Mutating an antibody Fv against 5-hydroxyisourate hydrolase

Target, bacterial 5-hydroxyisourate hydrolase: MSAITTHVLDTSRGRPARGVLVVLEVGEAGGYREIGRGETDDDGRQRGLLPPGERPLAGTYRLTFHTGAYFAALGSESFYPTVSILFDIRDPAQHHHVPLLLSPYGYTTYRGS

Starting antibody, with heavy and light chains each numbered sequentially: VH: QVQLQESGPGLVKPSETLSLTCTVSGFSIGNNHWHWVRQAPGKGLEWLGVISKFGYVAYNTPFTSRLTISVDTSKNQFSLKLSSVTAADTAVYYCARVGKDIPYHWGQGTLVTVSS VL: EIVLTQSPDFQSVTPKEKVTITCRASQSISDYLHWYQQKPDQSPKLLIKHRNQLQSGIPSRFSGSGSGTDFTLTINSLEAEDAATYYCQQNFFAPLTFGQGTKLEIK

Predicted complex (target, then binder):
């Protein structure tokens, strides 16, 4: 299991959101650098953004979810081209789960477990 | 009135890249989601992928490594490229517009044959 | 991925008869089931969206019903122009999938 994971639930369908591209970046001087990516699985989860056992340094990270393309593929109108979430890692030994509750015109995120 | 017309070579050699263009008239390409769907002879319809009105793509899983969908707003066109084709890629290819719901506006379709 | 299975694969029918085509989904797709008509050498035409919503300009002899996994397209009084292949399609789960088709021919 990667040190950083996510779960995407499509609340407009009451189901996991399969096939959402998720991009993980780390904050550095001058911007953000991509360090992992992948699509959510049948359960709406992405568990492989970082290699198993790799611990990220403390710092600021960004997850970007390609939610607009997800809804477009299903023929649904939606408001957001993508959803980006900034979060801090202060203790690299802890697991960080950053899920997304997703609908066409809104979303919610939180630190999960 | 919205019209969609596919264009491109009707014959492509195995291992080469299939390239098609969909020309859109009567509507701005930047306001819609644009899909590609294909139908092998005597077979059903298969969804290939979409480019969203925001320019982001989603592809059907078997095609992720071979498929590129792109848009050219200056020509009001969007395109499909499918690399490393085989005889299994012989099909009628349709472009389609999708708006708020499923009511698709389909192009006429163009047959592409993959043959030596 | 969601498999849609249509029945029958083909049917030879007499004008003015009632025709029923079924579509079964491999798991529940709620009411996200749509029906298309495709005549020879033509692109598909949307008839019904979301199980039972008849599209503008489609004759009232067409109707849809069902829910969850089992869906039905009905043509109450077949006309010669209805000879075509009919497809169901779902958009509840990615990727979008279509049924294998049902071909109607006139006797």
């Amino acid at each position: 299991m990667s040190a950083i994971t996510t779960h995407v639930l499509d609340t407009s369908r009451g189901r996991p959101a399969r096939g959402v591209l998720v991009v993980l970046e780390v904050g550095e001087a001058g911007g953000y650098r991509e360090i992992g990516r992948g699509e959510t699985d049948d359960d709406g989860r992405q568990r492989g953004l970082l290699p198993p056992g790799e611990r990220p340094l403390a710092g600021t990270y960004r997850l970007t979810f390609h939610t607009g393309a997800y809804f477009a593929a299903l023929g649904s109108e939606s408001f957001y081209p993508t959803v980006s979430i900034l979060f801090d890692i202060r203790d690299p030994a802890q697991h960080h789960h950053v899920p997304l509750l997703l609908s066409p015109y809104g979303y919610t995120t939180y630190r999960g477990s | 009135q919205v019209q969609l017309q596919e264009s491109g070579p009707g014959l492509v050699k195995p291992s080469e890249t299939l390239s098609l263009t969909c020309t859109v008239s009567g509507f701005s390409i930047g306001n819609n989601h644009w899909h590609w769907v294909r139908q092998a002879p005597g077979k059903g319809l298969e969804w290939l992928g979409v480019i969203s009105k925001f320019g982001y793509v989603a592809y059907n899983t078997p095609f992720t490594s071979r498929l590129t969908i792109s848009v050219d707003t200056s020509k009001n066109q969007f395109s499909l490229k499918l690399s490393s084709v085989t005889a299994a890629d012989t099909a009628v290819y349709y472009c389609a517009r999708v708006g708020k719901d499923i009511p698709y506006h389909w192009g006429q379709g163009t047959l592409v044959t993959v043959s030596s | 991925e969601i498999v849609l299975t249509q029945s029958p694969d083909f049917q030879s029918v007499t004008p003015k008869e009632k025709v029923t085509i079924t579509c079964r989904a491999s798991q529940s797709i709620s009411d996200y089931l749509h029906w298309y008509q495709q005549k020879p050498d033509q692109s598909p035409k949307l008839l019904i969206k979301h199980r039972n919503q008849l599209q503008s300009g489609i004759p009232s002899r067409f109707s849809g019903s069902g829910s969850g996994t089992d869906f039905t397209l009905t043509i109450n009084s077949l006309e010669a122009e209805d000879a075509a292949t009919y497809y169901c399609q779902q958009n509840f789960f990615a990727p979008l999938t279509f049924g294998q088709g049902t071909k109607l021919e006139i006797k």

Every structure and binding outcome described here is a computational prediction, not a measurement.

1. What happens when heavy Tyr56Ser and light Phe92Met remove aromatic rings? Prediction: The pair is neutral, and the starting antibody remains the parent sequence. Heavy Tyr56 lies against target His66, Pro81 and Thr82, whereas the small serine meets target Ala69. Light Met92 keeps the phenylalanine's contacts with target Arg13 and Arg15, including a backbone hydrogen bond to Arg13 that needs no ring.

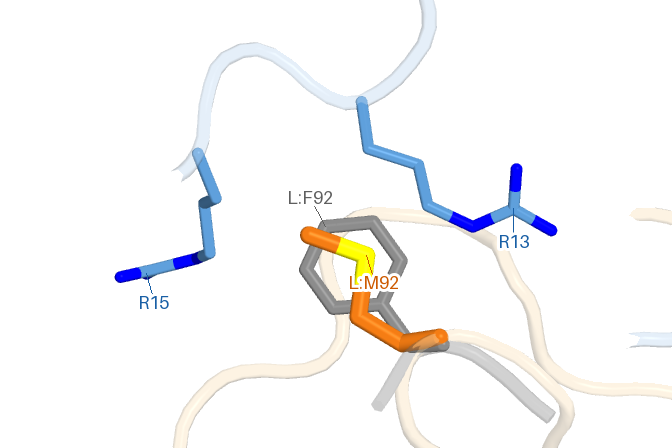
Light Phe92Met beside target Arg13 and Arg15, with the old side chain gray, the new one orange and target residues blue. In every panel, a dashed line is a polar contact in that particular model; only those that persist from model to model count as bonds in the text.

2. How does a mutant with heavy Val98Phe, light Tyr32Ser and light Asn91Ser fare? Prediction: These mutations are tolerated but not adopted. Heavy Phe98 loses the valine's contact with target Gly75, and light Ser91 lacks the asparagine's hydrogen bond to the backbone of target Leu74. A new hydrogen bond between the backbones of heavy Lys100 and target Gly75 may compensate.

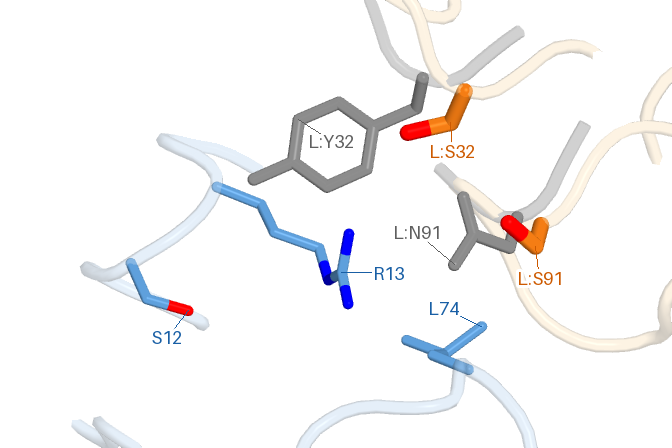
Light Asn91Ser and Tyr32Ser with target Ser12, Arg13 and Leu74.

3. What do heavy Phe54Ser and Lys100Asp do together? Prediction: Computed affinity holds about level, so the parent sequence stays. Heavy Ser54 gives up the ring's packing against target Tyr80 and Pro81. Heavy Asp100 meets target Ser76 instead of Glu77, as might suit an acid near another acid. Light Tyr32 gains contacts with target Ser12 and Arg13, possibly offsetting the losses.

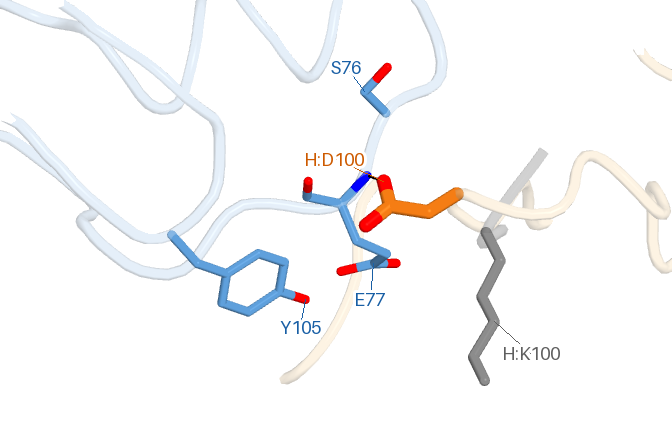
Heavy Lys100Asp with target Ser76, Glu77 and Tyr105.

4. What is the effect of heavy Ser52Ala with light Tyr32Asn? Prediction: Modelled affinity falls sharply. In the parent sequence, heavy Ser52 only grazes target Gly68, Ala69 and Ala72, and light Tyr32 just reaches target Arg13. The mutant cannot be placed reliably on the target, and such faint contacts do not explain so large a loss.

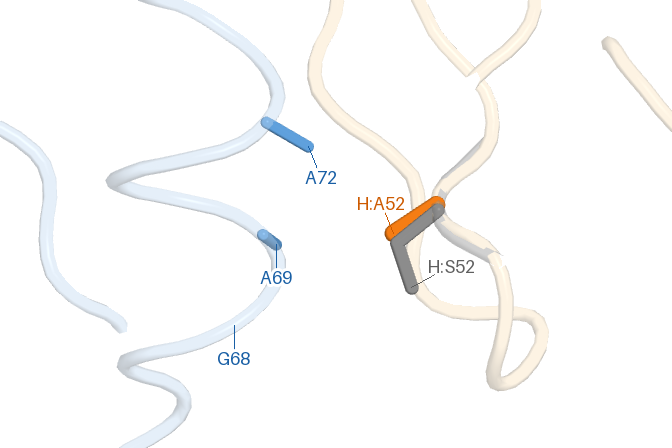
Heavy Ser52Ala near target Gly68, Ala69 and Ala72.

5. How does the complex respond to heavy Lys100Leu and light Gln27Trp? Prediction: The pair is expected to destabilize it greatly. Heavy Lys100 rests against target Glu77, and light Gln27 brushes target Arg15. Hydrophobic replacements may suit these charged neighbours poorly, though there is no dependable mutant structure to confirm this.

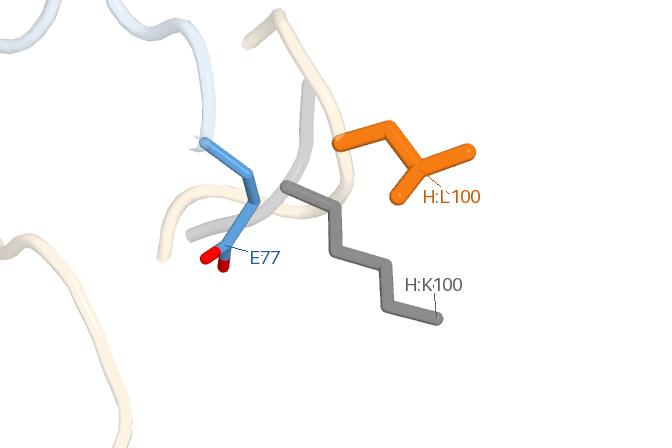
Heavy Lys100Leu beside target Glu77.

6. What follows from heavy Ile102Val and light Phe93Glu? Prediction: The effect is neutral, and neither mutation is kept. Light Phe93 leans on target Arg15, while the negatively charged glutamate forms salt bridges with target Arg15 and Arg18. Heavy residue 102 remains peripheral. Heavy His35, Trp47 and Val50 lose some packing against target Ala72 and Ala73, which may cancel the benefit of pairing charges.

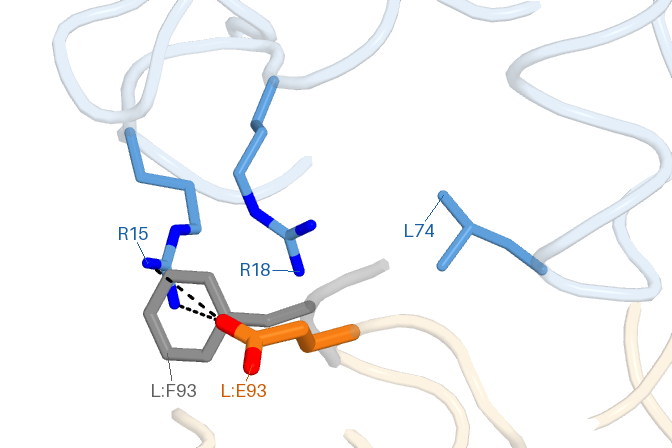
Light Phe93Glu with target Arg15, Arg18 and Leu74.

7. What if heavy Val98Thr is combined with heavy Asp101Gly? Prediction: The combination is deleterious, and its binding position is uncertain. Threonine puts a hydroxyl where heavy Val98 touches target Gly75. Heavy Asp101 has no lasting target contact, but glycine could loosen its loop, CDR-H3. Either change might be responsible.

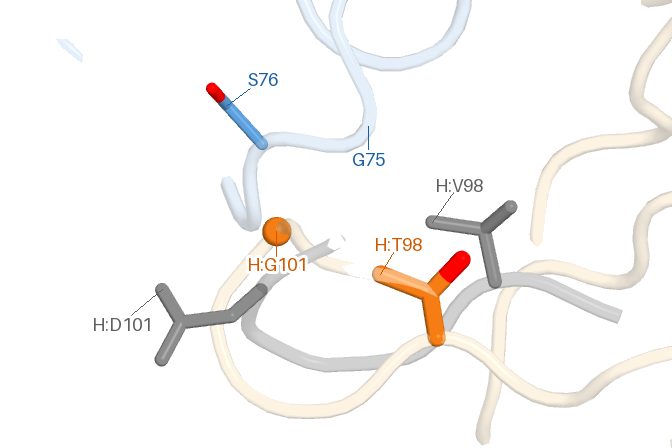
Heavy Val98Thr and Asp101Gly with target Gly75 and Ser76.

8. How do heavy Asp101Gly, light Phe93Glu and light Ala94Val perform as a set? Prediction: They are severely damaging, leaving no trustworthy model of the complex. In the parent sequence, light Phe93 contacts target Arg15, and the backbone of light Ala94 hydrogen-bonds to target Arg18. Heavy Asp101Gly is shared with mutant 7 and may be unfavorable in this background, but neither mutant isolates it.

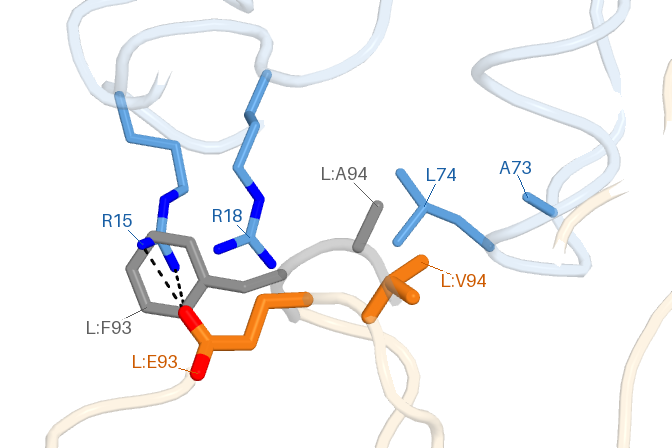
Light Ala94Val and Phe93Glu with target Arg15, Arg18, Ala73 and Leu74.

9. What comes of heavy His33Arg with light Phe92Gln and Phe93Gln? Prediction: Computed affinity drops steeply, and no clear binding arrangement emerges. Heavy His33 sits against target Ala72, where a long arginine may be hard to fit. The light-chain glutamines also remove broad rings that lie against target Arg13 and Arg15, so the loss could arise on either chain.

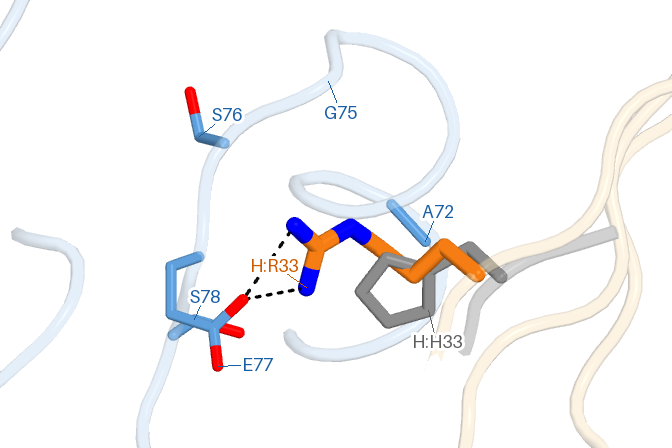
Heavy His33Arg with target Ala72, Gly75, Ser76, Glu77 and Ser78.

10. Where do heavy Phe54Leu and Asp101Tyr lead? Prediction: They are expected to destabilize the complex. Leucine may cover target Tyr80 and Pro81 less well than heavy Phe54 does, although serine there is tolerated in mutant 3. That casts some suspicion on the bulky tyrosine in CDR-H3, but the new contacts are too uncertain to judge.

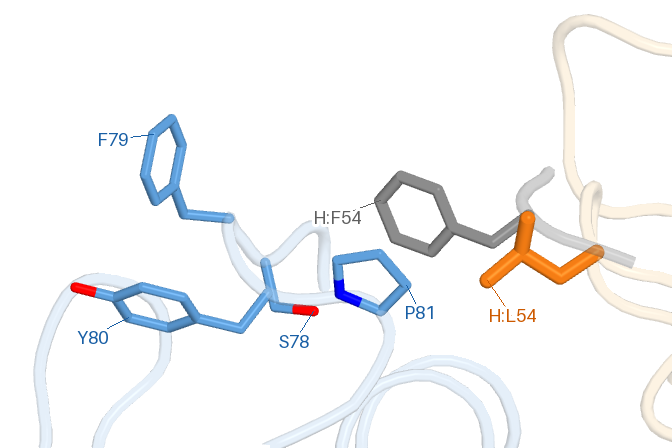
Heavy Phe54Leu with target Ser78, Phe79, Tyr80 and Pro81.

11. What happens with heavy Ala58Leu, light Phe93Glu and light Ala94Val? Prediction: Modelled affinity rises, and this mutant becomes the parent sequence. Heavy Leu58 keeps the contact with target Ala69 and extends to Tyr70. Light Val94 retains its backbone hydrogen bond to target Arg18 and adds packing against target Tyr70 and Leu74, while light Glu93 forms a salt bridge with target Arg15. Fuller hydrophobic coverage of the target helix plausibly helps. Both light mutations also occur in mutant 8, so the accompanying heavy mutation matters.

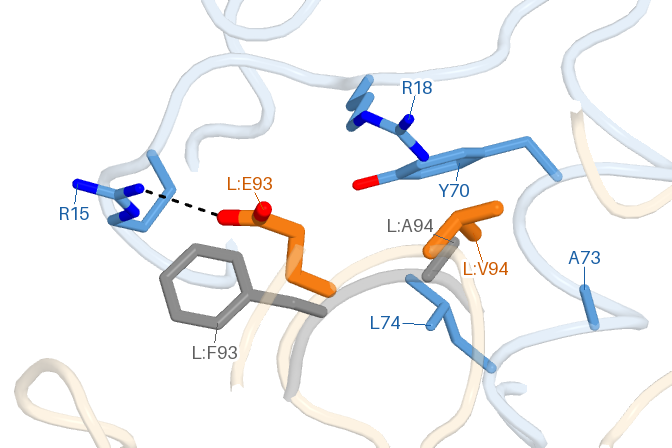
Light Ala94Val and Phe93Glu with target Arg15, Arg18, Tyr70, Ala73 and Leu74.

12. How does this parent sequence take heavy Tyr56Val and Asp101Pro? Prediction: The pair is strongly deleterious, with no reliable placement on the target. Valine probably cannot span target His66 and Thr82 as heavy Tyr56 does, yet mutant 1 tolerates losing that ring. Proline could instead distort CDR-H3, where heavy Asp101 skims target Gly75.

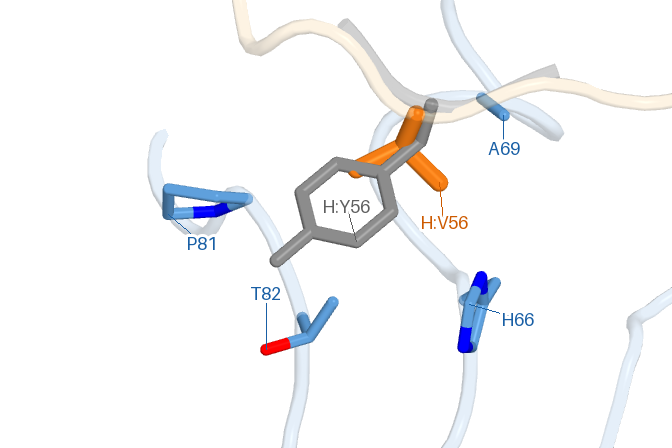
Heavy Tyr56Val with target His66, Ala69, Pro81 and Thr82.

13. What is the result of heavy Ser52Asp with heavy Asp101Gly? Prediction: Together they are expected to stabilize the complex, and both are carried forward. Where serine made only glancing contact, heavy Asp52 presses against target Ala69 and hydrogen-bonds to its backbone. This is the start of a helix, where exposed backbone NH groups often favor a carboxylate. Heavy Gly101 still only skims target Gly75, and the gain comes despite heavy Lys53 losing its salt bridge to target Glu77.

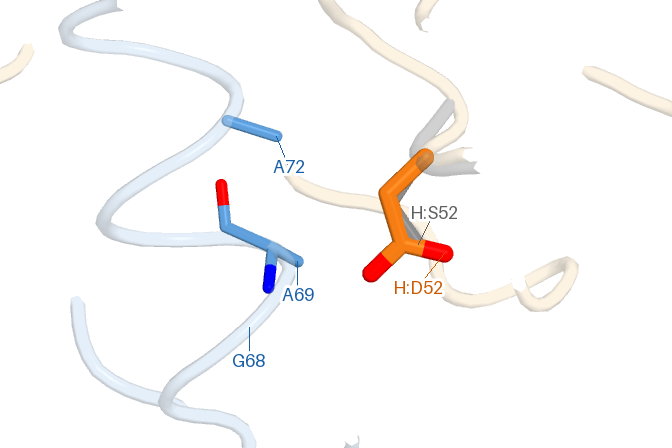
Heavy Ser52Asp near target Gly68, Ala69 and Ala72.

14. What if heavy Lys100Gly accompanies the reversion heavy Gly101Asp? Prediction: Computed affinity falls a long way, and the mutant's position is unresolved. Both parent residues make only slight contact with target Gly75, so direct contacts do not explain the result. Moving the glycine and making the loop more negative may alter its shape.

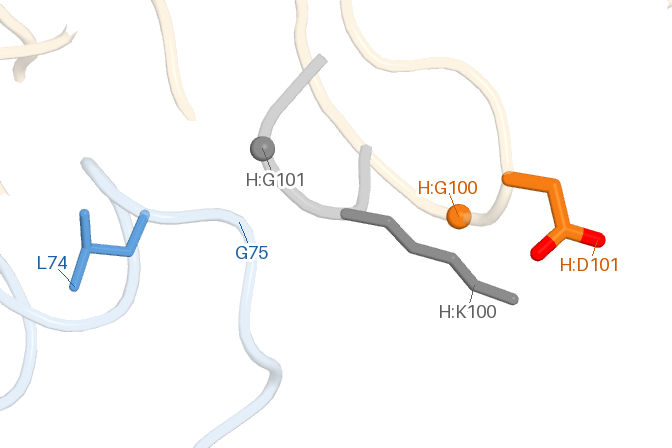
Heavy Lys100Gly and Gly101Asp, overlaid on the parent structure, with target Leu74 and Gly75.

15. How do heavy Asp52Leu and Val57Trp affect the design? Prediction: They are highly damaging. Leucine cannot reproduce the side-chain hydrogen bond from heavy Asp52 to target Ala69, and tryptophan adds bulk where heavy Val57 scarcely reaches that same residue. Lost bonding and crowding are both plausible, though no firm structure shows either.

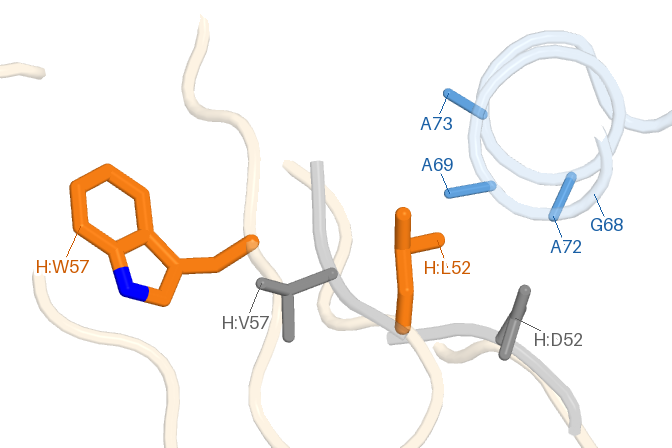
Heavy Asp52Leu and Val57Trp with target Gly68, Ala69, Ala72 and Ala73.

16. What do heavy His35Tyr and Val50Met bring? Prediction: The modelled complex is greatly destabilized, and its geometry becomes unclear. Heavy His35 touches target Ala73, and heavy Val50 covers target Ala72 and Ala73. These small alanines let the helix approach closely, probably leaving little room for larger antibody side chains.

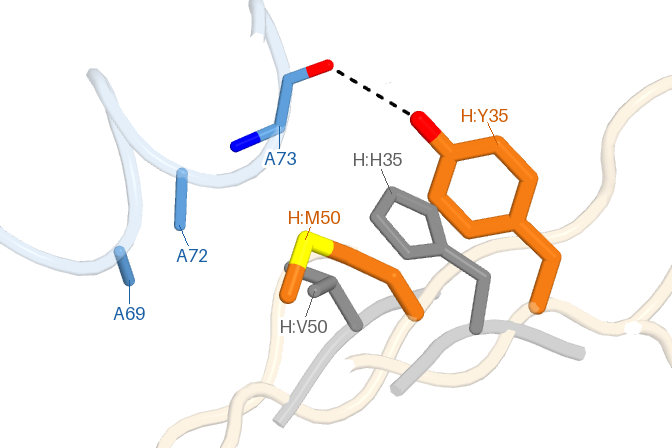
Heavy Val50Met and His35Tyr with target Ala69, Ala72 and Ala73.

17. How does a mutant with heavy His33Asp and Ile102Val compare? Prediction: The pair is beneficial and is kept. Heavy Asp33 rests on target Ala72 as the histidine did, and heavy residue 102 has no persistent target contact before or after. The contacts do not explain the gain, and neither mutation can take sole credit.

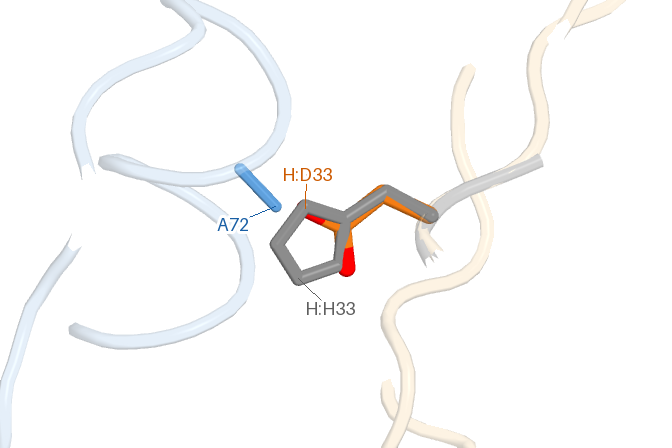
Heavy His33Asp beside target Ala72.

Mutant 17 is the best design overall, with a confidently modelled interface and a large predicted improvement over the start. It carries heavy His33Asp, Ser52Asp, Ala58Leu, Asp101Gly and Ile102Val, plus light Phe93Glu and Ala94Val.

Final sequence: VH: QVQLQESGPGLVKPSETLSLTCTVSGFSIGNNDWHWVRQAPGKGLEWLGVIDKFGYVLYNTPFTSRLTISVDTSKNQFSLKLSSVTAADTAVYYCARVGKGVPYHWGQGTLVTVSS VL: EIVLTQSPDFQSVTPKEKVTITCRASQSISDYLHWYQQKPDQSPKLLIKHRNQLQSGIPSRFSGSGSGTDFTLTINSLEAEDAATYYCQQNFEVPLTFGQGTKLEIK

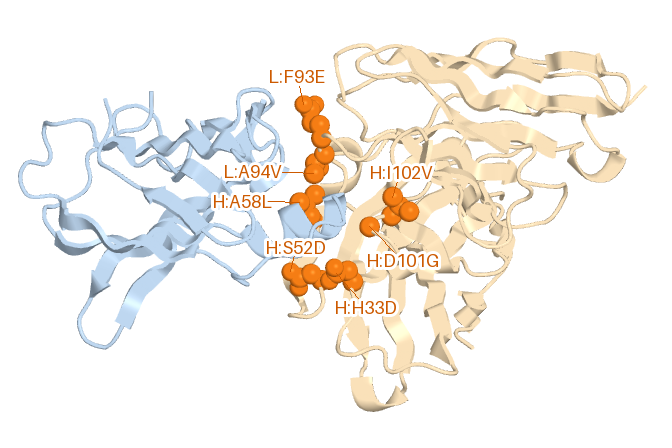
The final complex, with the target pale blue, the antibody pale orange and side chains that differ from the start as orange spheres.

What does this target want from a binder? The predictions favor a close, largely hydrophobic fit around its helix from Gly68 to Leu74. Heavy Asp33, His35, Trp47 and Val50 cradle target Ala72 and Ala73, while the medium-sized aliphatic side chains of heavy Leu58 and light Val94 and Leu96 cover target Ala69, Tyr70 and Leu74. Short polar side chains bond to the backbone at the helix ends: heavy Asp52 at target Ala69, and light Asn91 at target Leu74.

On the flanks, heavy Phe54 and Tyr56 meet target Pro81, His66 and Thr82, and light Tyr32 and Phe92 meet target Arg13, though each ring is replaceable in some combination. The backbones of light residues 92 and 94 bond to target Arg13 and Arg18. Salt bridges appear less important, since even that of light Glu93 is absent from the final interface.

The predictions disfavor combinations that enlarge heavy residues 33, 35 and 50, or put a nonpolar side chain at heavy 52. They also suggest caution in CDR-H3: mutants with leucine or glycine at heavy 100, or tyrosine or proline at heavy 101, fare poorly, while heavy Gly101 appears in both gains and losses. Because every mutation comes with others, these preferences apply most securely to the combinations modelled.